# Designing an antibody Fv against NblA

The target is NblA, a phycobilisome degradation protein from Oscillatoriales cyanobacteria. Its binding site is largely helical, mixing hydrophobic and charged side chains, and extends into a neighbouring loop and strand.

Target sequence: MEIQGDRLSTEQLVERILLSGEVSRIDREQLKLALLNDSITEKELVLIEQVLDRVRKGLLNIVDKNSI

Starting Fv: VH: EVKLEESGGGLVQPGGSMKLSCVASGFFFSLSPINWVRQSPEKGLEWVAEIRNGVYSTVTYYAESVKGRFTISSDKSKRSVYLQMNNLRAEDTGIYFCSLDYLGDDYWGQGTLVTVSS VL: QAVVTQESALTTSPGETVTLTCRSSTGPVIALRLLNWVQEKPDHLFTGLIGGTSNREPGVPARFSGSLIGDKAALTITGAQTDDEAIYFCALAVGNELVFGGGTKLTVL

Structure prediction before any mutation:
């Protein structure tokens, strides 16, 4: 799956979050939009679930980088 | 807009049972944790139970004070979370809220009052 | 048996800066623990303020900020307003459970 302009696919977004250990406000809004997409795949849902599980366990930092 | 609405509270005698409901809208119903939290003058805010509907499995957690007596469940088709409360005690009296952790943003319902009294 | 401790009450004045703290009996609060700040107004109206250490939730005024100060989580109100008079709770994840603090009653005179 290719990157379109400056927007990451769900797979690329989750990979970046897991590698960086941080979930920004833009990241969270993009994940929310992906969840509401009628065409979301089971693979995408599993990837998003991994992010939520790590947040629940305190293994990711929720940050407010883009609210400024 | 995320909305949560609790119902099912009321007056019940010790040893009785009651089922609370939380109807939720405005977000993707699965994956995110949905919690029951209660408030009383004696104990303040007290977490009661959590449900998370994963892609392949549902995970639930309970406070020690309610294990074995309370059961949290959900019905995706009705966009609802339930709290079945059995063997109720006076100490279970309080206002019961459902709350959602939606990717780090917290949403709360208006609460439903449960009174356990002779 | 984790205990989450907050100041029981604080008093401030409009325009002043006030900081509320949240401490865990099990050890230092750090950025990787689940930490939420919520506001309660009459009649049992709960509004999320800060998710994690510092994430200001949607619609929350910029005067609210979250941080870590030493071994505690902190909620700072910069330029308090009379409408900020409320009870403020923090919550921590401890194992598989959530534990709320006792709440801080903030009075703005």
């Amino acid at each position: 799956m290719e990157i379109q302009g400056d927007r990451l696919s769900t797979e690329q977004l989750v990979e970046r979050i897991l590698l960086s250990g941080e979930v920004s406000r833009i990241d969270r809004e993009q994940l929310k939009l992906a969840l509401l997409n009628d065409s979301i795949t089971e693979k995408e849902l599993v990837l998003i679930e991994q992010v939520l599980d790590r947040v629940r366990k305190g293994l990711l930092n929720i940050v407010d980088k883009n609210s400024i | 807009e995320v909305k949560l609405e609790e119902s099912g509270g009321g007056l019940v005698q010790p040893g009785g049972s009651m089922k609370l409901s939380c109807v939720a809208s405005g977000f993707f119903f699965s994956l995110s944790p949905i919690n029951w939290v209660r408030q009383s003058p004696e104990k303040g805010l007290e977490w009661v139970a959590e449900i998370r509907n994963g892609v392949y499995s549902t995970v639930t957690y309970y406070a020690e004070s309610v294990k074995g007596r309370f059961t949290i469940s959900s019905d995706k088709s009705k966009r609802s979370v339930y709290l079945q409360m059995n063997n109720l005690r006076a100490e279970d009296t309080g206002i019961y809220f459902c709350s959602l952790d939606y990717l780090g943003d917290d949403y709360w319902g208006q609460g439903t009052l449960v009174t356990v009294s002779s | 048996q984790a205990v989450v401790t907050q100041e029981s009450a604080l008093t401030t004045s409009p325009g002043e800066t006030v900081t509320l703290t949240c401490r865990s009996s099990t050890g230092p609060v750090i950025a990787l623990r689940l930490l939420n700040w919520v506001q309660e107004k009459p009649d049992h109206l709960f509004t999320g303020l800060i998710g994690g250490t510092s994430n200001r939730e949607p619609g929350v005024p910029a005067r609210f900020s979250g941080s870590l100060i030493g071994d505690k989580a902190a909620l700072t109100i910069t330029g308090a307003q009379t409408d900020d008079e409320a009870i403020y709770f923090c919550a921590l994840a401890v194992g598989n459970e959530l534990v709320f603090g006792g709440g801080t009653k903030l009075t703005v005179l």

All structures and binding outcomes here are computed, not measured. Numbering runs sequentially along each chain. Binder residues are marked VH or VL, and all others belong to the target.

At the start, VH Leu103 sits among target Arg28, Leu31, Lys32 and Leu52, while CDR-H2 covers Glu42, Leu45 and Val46, and CDR-L2 meets Arg25, Arg28, Ile62 and Asp64. Each candidate mutates the reference, the best design so far, and only an improvement is carried forward.

1. Good or bad for binding: VH Asp105→Tyr with VL Gly51→Ser? Bad, the prediction says. The CDR-H3 tyrosine rests against Arg28 and removes a negative charge near Glu29, but gives up a salt bridge to Lys32, which may matter more. The framework serine makes no stable contact.

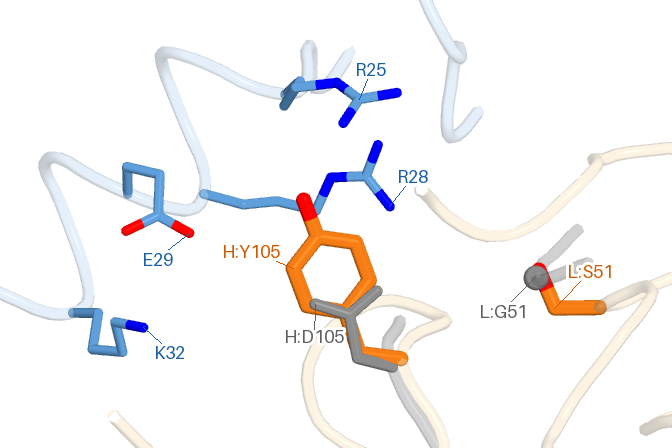
VH Asp105→Tyr and VL Gly51→Ser with target Arg25, Arg28, Glu29 and Lys32, showing old side chains in gray, new ones in orange and target residues in blue. Dashes in these pictures mark polar contacts in a single prediction; the text follows the consensus of the predictions, so the two can differ.

2. Can VH Tyr56→Arg with VL Arg56→His be regarded as beneficial? No, it is predicted to be detrimental. In CDR-H2, arginine trades the ring's packing against Glu42 and Val46 for a salt bridge to Glu42. The CDR-L2 histidine keeps the backbone hydrogen bonds but loses the salt bridge to Asp64.

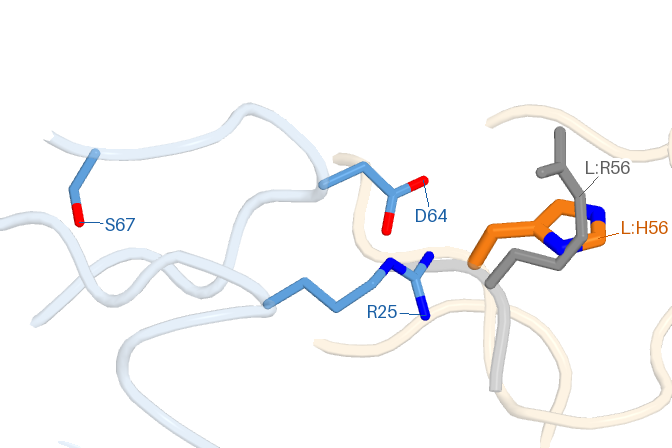
VL Arg56→His with target Arg25, Asp64 and Ser67.

3. Is VH Leu103→Phe with VL Ser54→Thr bad news? No, it's good news for predicted binding, and this becomes the reference. The CDR-H3 phenylalanine keeps leucine's contacts and also reaches Leu35 and Ile48, while the CDR-L2 threonine only grazes Ile62. Better filling of a hydrophobic pocket is the likely reason, though the mutations come together.

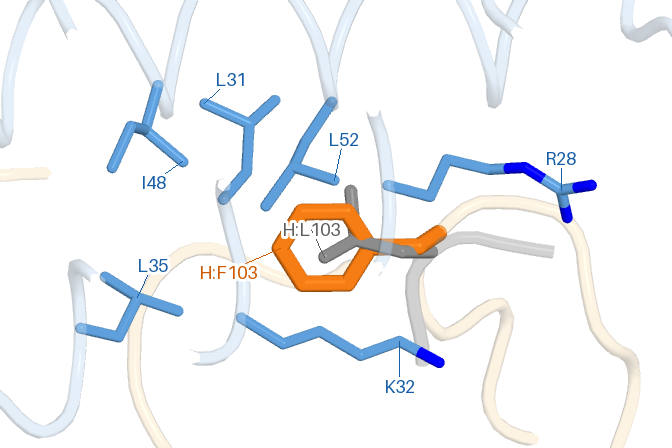
VH Leu103→Phe with target Arg28, Leu31, Lys32, Leu35, Ile48 and Leu52.

4. If VL Leu32→Gly and VL Leu98→Ile are made, would binding suffer? No, it is expected to hold steady. The CDR-L1 glycine only skims the region around Gly58. The CDR-L3 isoleucine settles against Arg56 as VH Pro33 leaves it, perhaps an even trade.

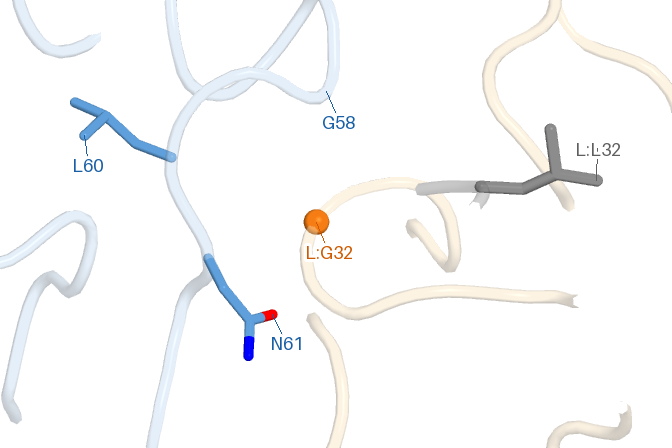
VL Leu32→Gly with target Gly58, Leu60 and Asn61, the old binder overlaid on the new pose.

5. Are VH Phe28→Leu and VH Asp101→Asn good or bad for binding? Bad, as modelled. The CDR-H1 leucine still meets Leu35, with a smaller side chain. In CDR-H3, asparagine loses aspartate's contact with Arg56, along with a charge that may complement it.

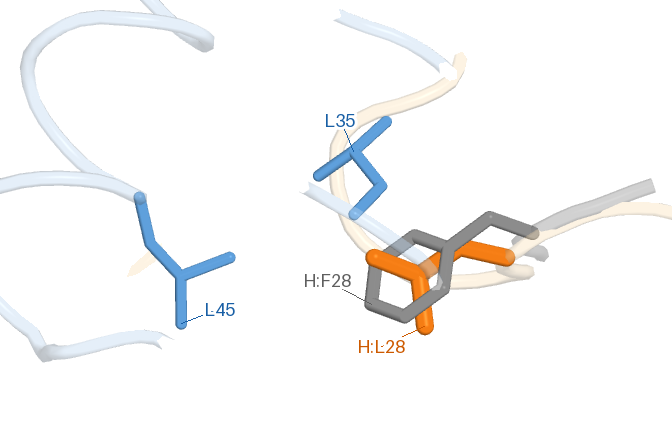
VH Phe28→Leu with target Leu35 and Leu45.

6. Does VH Glu50→Asp with VL Arg56→Ser count as beneficial? No, it is predicted to be inconsequential. The shorter CDR-H2 acid stops packing against target Arg56 but preserves the salt bridge. VL Arg56 hardly engages the target in this reference, so serine probably has little to lose.

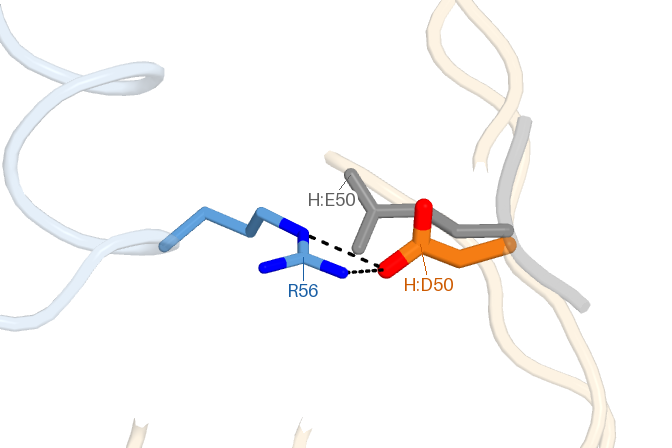
VH Glu50→Asp with target Arg56.

7. Is VH Phe103→Leu with VL Leu98→Ile bad news? Yes, predicted binding weakens. Leucine no longer reaches Leu35 or Ile48, while isoleucine again contacts Arg56. Since that VL mutation is tolerated in candidate 4, the missing ring is the likelier cause.

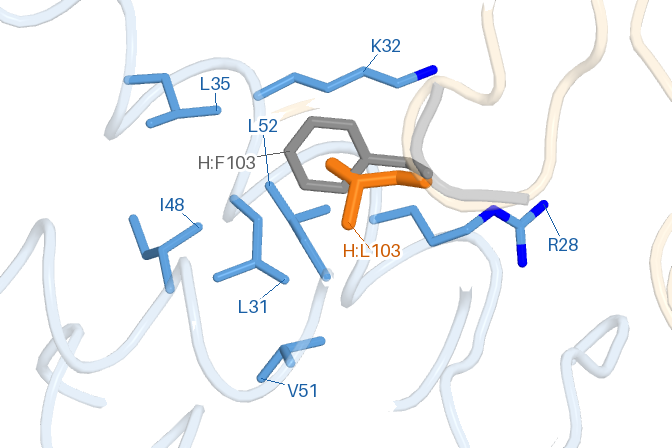
VH Phe103→Leu with target Arg28, Leu31, Lys32, Leu35, Ile48, Val51 and Leu52.

8. Would binding suffer with VH Phe103→Leu and VL Arg56→Phe? Yes, it is predicted to. The VL phenylalanine gains a backbone hydrogen bond with Arg25, but the VH leucine again falls short of Leu35 and Ile48. A setback with a different partner strengthens the case for a ring at VH 103.

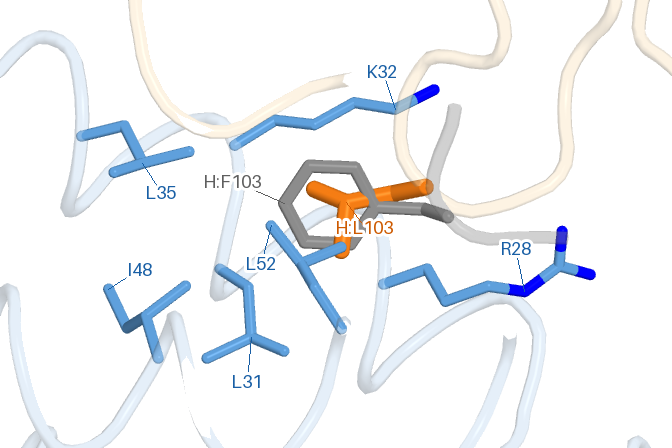
VH Phe103→Leu with target Arg28, Leu31, Lys32, Leu35, Ile48 and Leu52.

9. Good or bad: VH Ser32→Leu with VH Tyr56→Arg? Bad for computed binding. The CDR-H1 leucine adds hydrophobic contact with Leu52. Arginine, however, loses tyrosine's hydrogen bond to Glu42 and its close fit against Glu42 and Val46, which plausibly outweighs that gain.

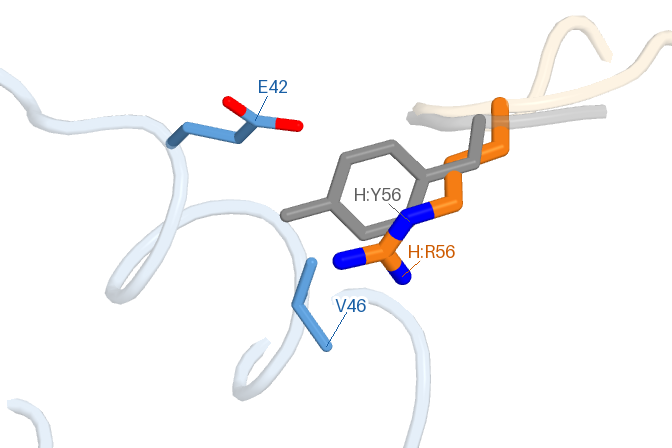
VH Tyr56→Arg with target Glu42 and Val46.

10. Can VH Tyr56→Val with VL Pro58→Glu be called beneficial? No, it is predicted to be highly detrimental. Valine has no lasting contact with Glu42 or Val46, and VH Glu50 loses its salt bridge to Arg56. A new bridge from the CDR-L2 glutamate to Arg25 apparently cannot compensate.

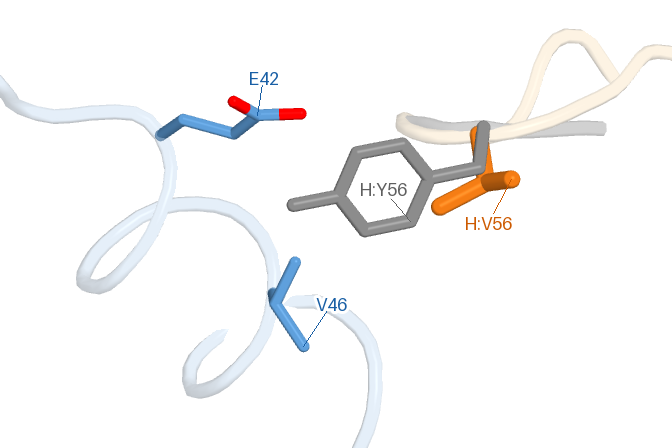
VH Tyr56→Val with target Glu42 and Val46.

11. Are VH Phe103→Asp and VL Gly51→Phe bad news? Yes, very bad news for predicted binding. No reliable bound arrangement emerges, so contacts cannot explain the result. Burying a charge in the hydrophobic pocket could be costly, as could replacing a framework glycine with a bulky ring.

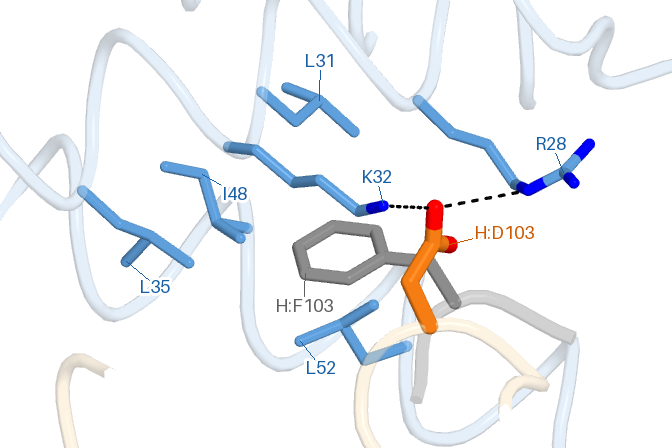
VH Phe103→Asp with target Arg28, Leu31, Lys32, Leu35, Ile48 and Leu52.

12. If VH Ser32→Glu and VH Val55→Arg are made, would binding suffer? Yes, severely, according to the prediction. Glutamate forms a salt bridge with Arg56, and arginine with Glu42 and Glu49. Yet valine's packing against Leu45 and Val46 disappears, as does the bridge from VH Arg52 to Asp53. New charge pairs seem a poor substitute.

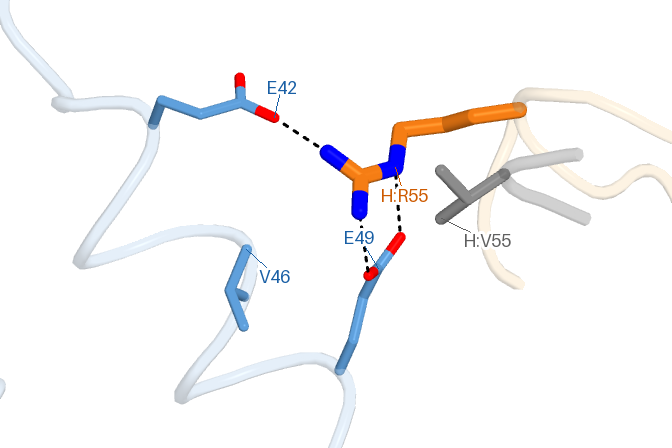
VH Val55→Arg with target Glu42, Val46 and Glu49, the old binder overlaid on the new pose.

13. Is VH Phe28→Val with VH Gly54→Asn good or bad for binding? Bad, in the model. Valine touches Leu35 and Leu36, and the CDR-H2 asparagine hydrogen-bonds to Glu49. Although VH Arg52 stops packing against Asp53, the contacts give no clear explanation.

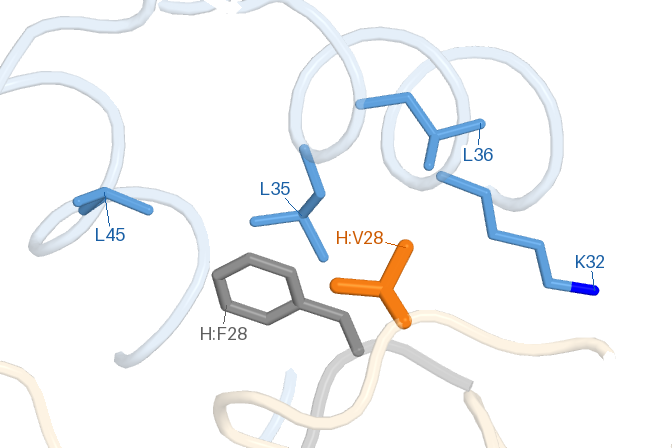
VH Phe28→Val with target Lys32, Leu35, Leu36 and Leu45.

14. Is there a benefit in VH Gly54→Thr with VH Tyr102→His? No, predicted binding falls sharply. Threonine lies against Glu49, and the CDR-H3 histidine keeps tyrosine's contact with Lys32. Meanwhile VH Arg52 loses its packing with Asp53 and nears the like-charged Arg56. CDR-H2 may need glycine's flexibility, but either mutation could be responsible.

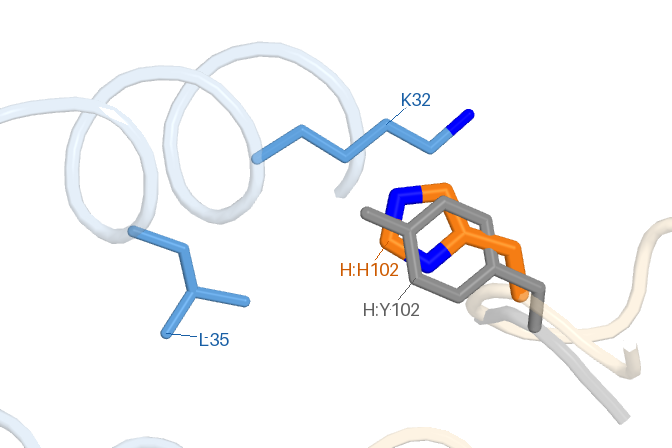
VH Tyr102→His with target Lys32 and Leu35.

15. Do VH Asp105→Trp and VL Ala93→Gln spell bad news? Yes, modelled binding is far worse. Tryptophan leans on Glu29 but forfeits aspartate's salt bridge to Arg28, and the CDR-L3 glutamine loses alanine's contact with Lys57. As in candidate 1, an aromatic ring seems to suit this mostly basic patch less than an acid.

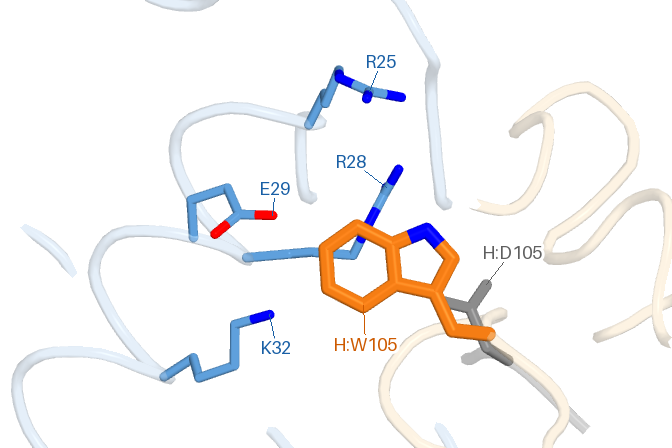
VH Asp105→Trp with target Arg25, Arg28, Glu29 and Lys32.

16. Would binding suffer from VH Phe28→Lys and VL Arg33→Gly? Yes, a large loss is predicted. Lysine still reaches Leu35 but brings a charge to a hydrophobic surface. The CDR-L1 position only brushes Gly58 before and after, although glycine might loosen that loop.

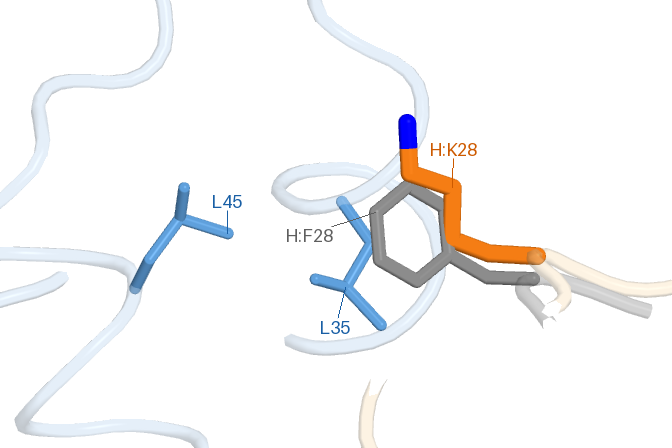
VH Phe28→Lys with target Leu35 and Leu45.

17. Good or bad for binding: VH Gly104→Val with VL Asn55→Ser? Good, the prediction says, and this becomes the reference. The CDR-H3 valine nestles against Arg28 and Ile62, where glycine offers little. The CDR-L2 serine gives up contact with Ile62, keeps the hydrogen bond to Arg28 and adds bonds to Arg25 and Asp64. The two may be complementary, with valine taking over the packing.

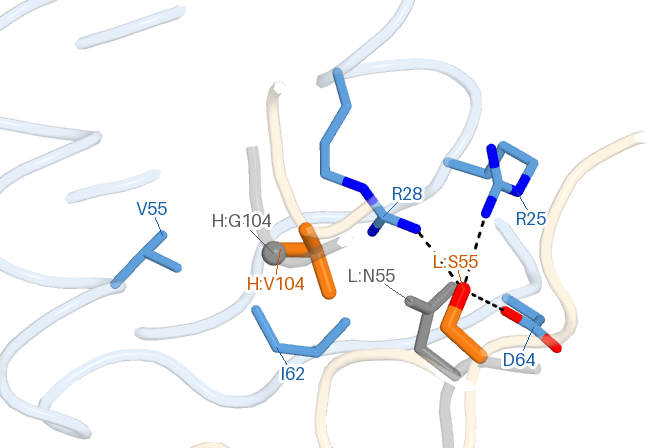
VL Asn55→Ser and VH Gly104→Val with target Arg25, Arg28, Val55, Ile62 and Asp64.

18. Can VH Leu31→Ile with VH Phe103→Leu be regarded as beneficial? No, it is predicted to be strongly detrimental. The CDR-H1 side chain shifts from Glu49 to Leu35 and Leu52, while VH 103 again loses Leu35 and Ile48. VH Asp105 also loses a salt bridge to Arg25, which may deepen the drop.

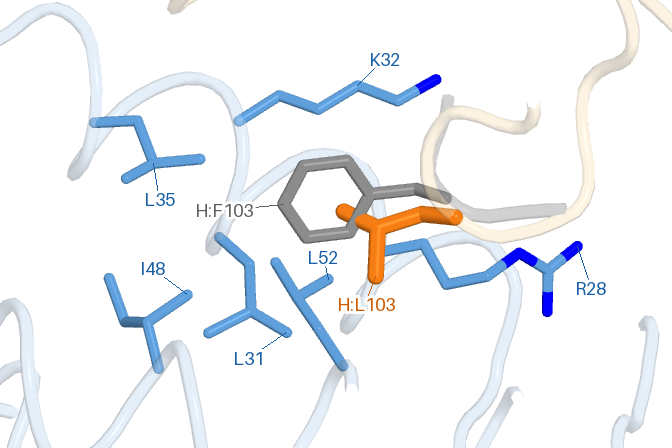
VH Phe103→Leu with target Arg28, Leu31, Lys32, Leu35, Ile48 and Leu52.

The best design is candidate 17, which carries VH Leu103→Phe, VH Gly104→Val, VL Ser54→Thr and VL Asn55→Ser. Its interface is confidently modelled, and its predicted binding is far better than the starting design's.

Final Fv: VH: EVKLEESGGGLVQPGGSMKLSCVASGFFFSLSPINWVRQSPEKGLEWVAEIRNGVYSTVTYYAESVKGRFTISSDKSKRSVYLQMNNLRAEDTGIYFCSLDYFVDDYWGQGTLVTVSS VL: QAVVTQESALTTSPGETVTLTCRSSTGPVIALRLLNWVQEKPDHLFTGLIGGTTSREPGVPARFSGSLIGDKAALTITGAQTDDEAIYFCALAVGNELVFGGGTKLTVL

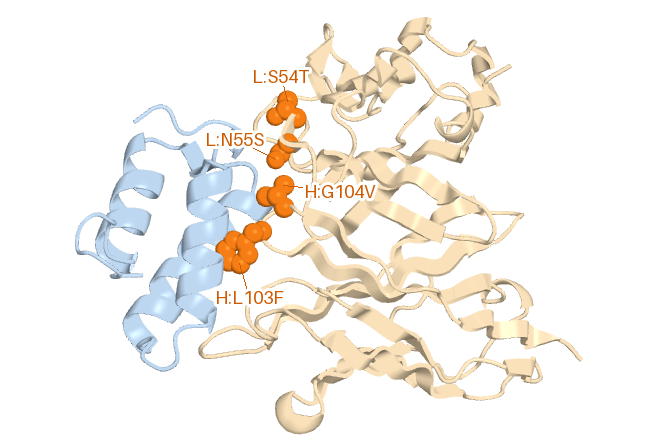
The final complex, with the target in pale blue, the binder in pale orange and the changed side chains as orange spheres.

What does NblA want from a binder? Because the mutations come in pairs, single-position preferences are inferences. The predictions favor a CDR-H3 with a large hydrophobic ring at VH 103 that reaches Leu35 and Ile48, a compact hydrophobic residue at VH 104 against Arg28 and Ile62, and an acid at VH 105 facing the basic patch. Around this core they favor phenylalanine at VH 28 over Leu35, glycine at VH 54, valine at VH 55 and tyrosine at VH 56 along the helix bearing Val46, and a small hydrogen-bonding side chain at VL 55.

They disfavor shrinking or charging the aromatic anchors, putting a bulky ring at VH 105, and trading CDR-H2 packing for salt bridges, even where the target's charges seem to invite it.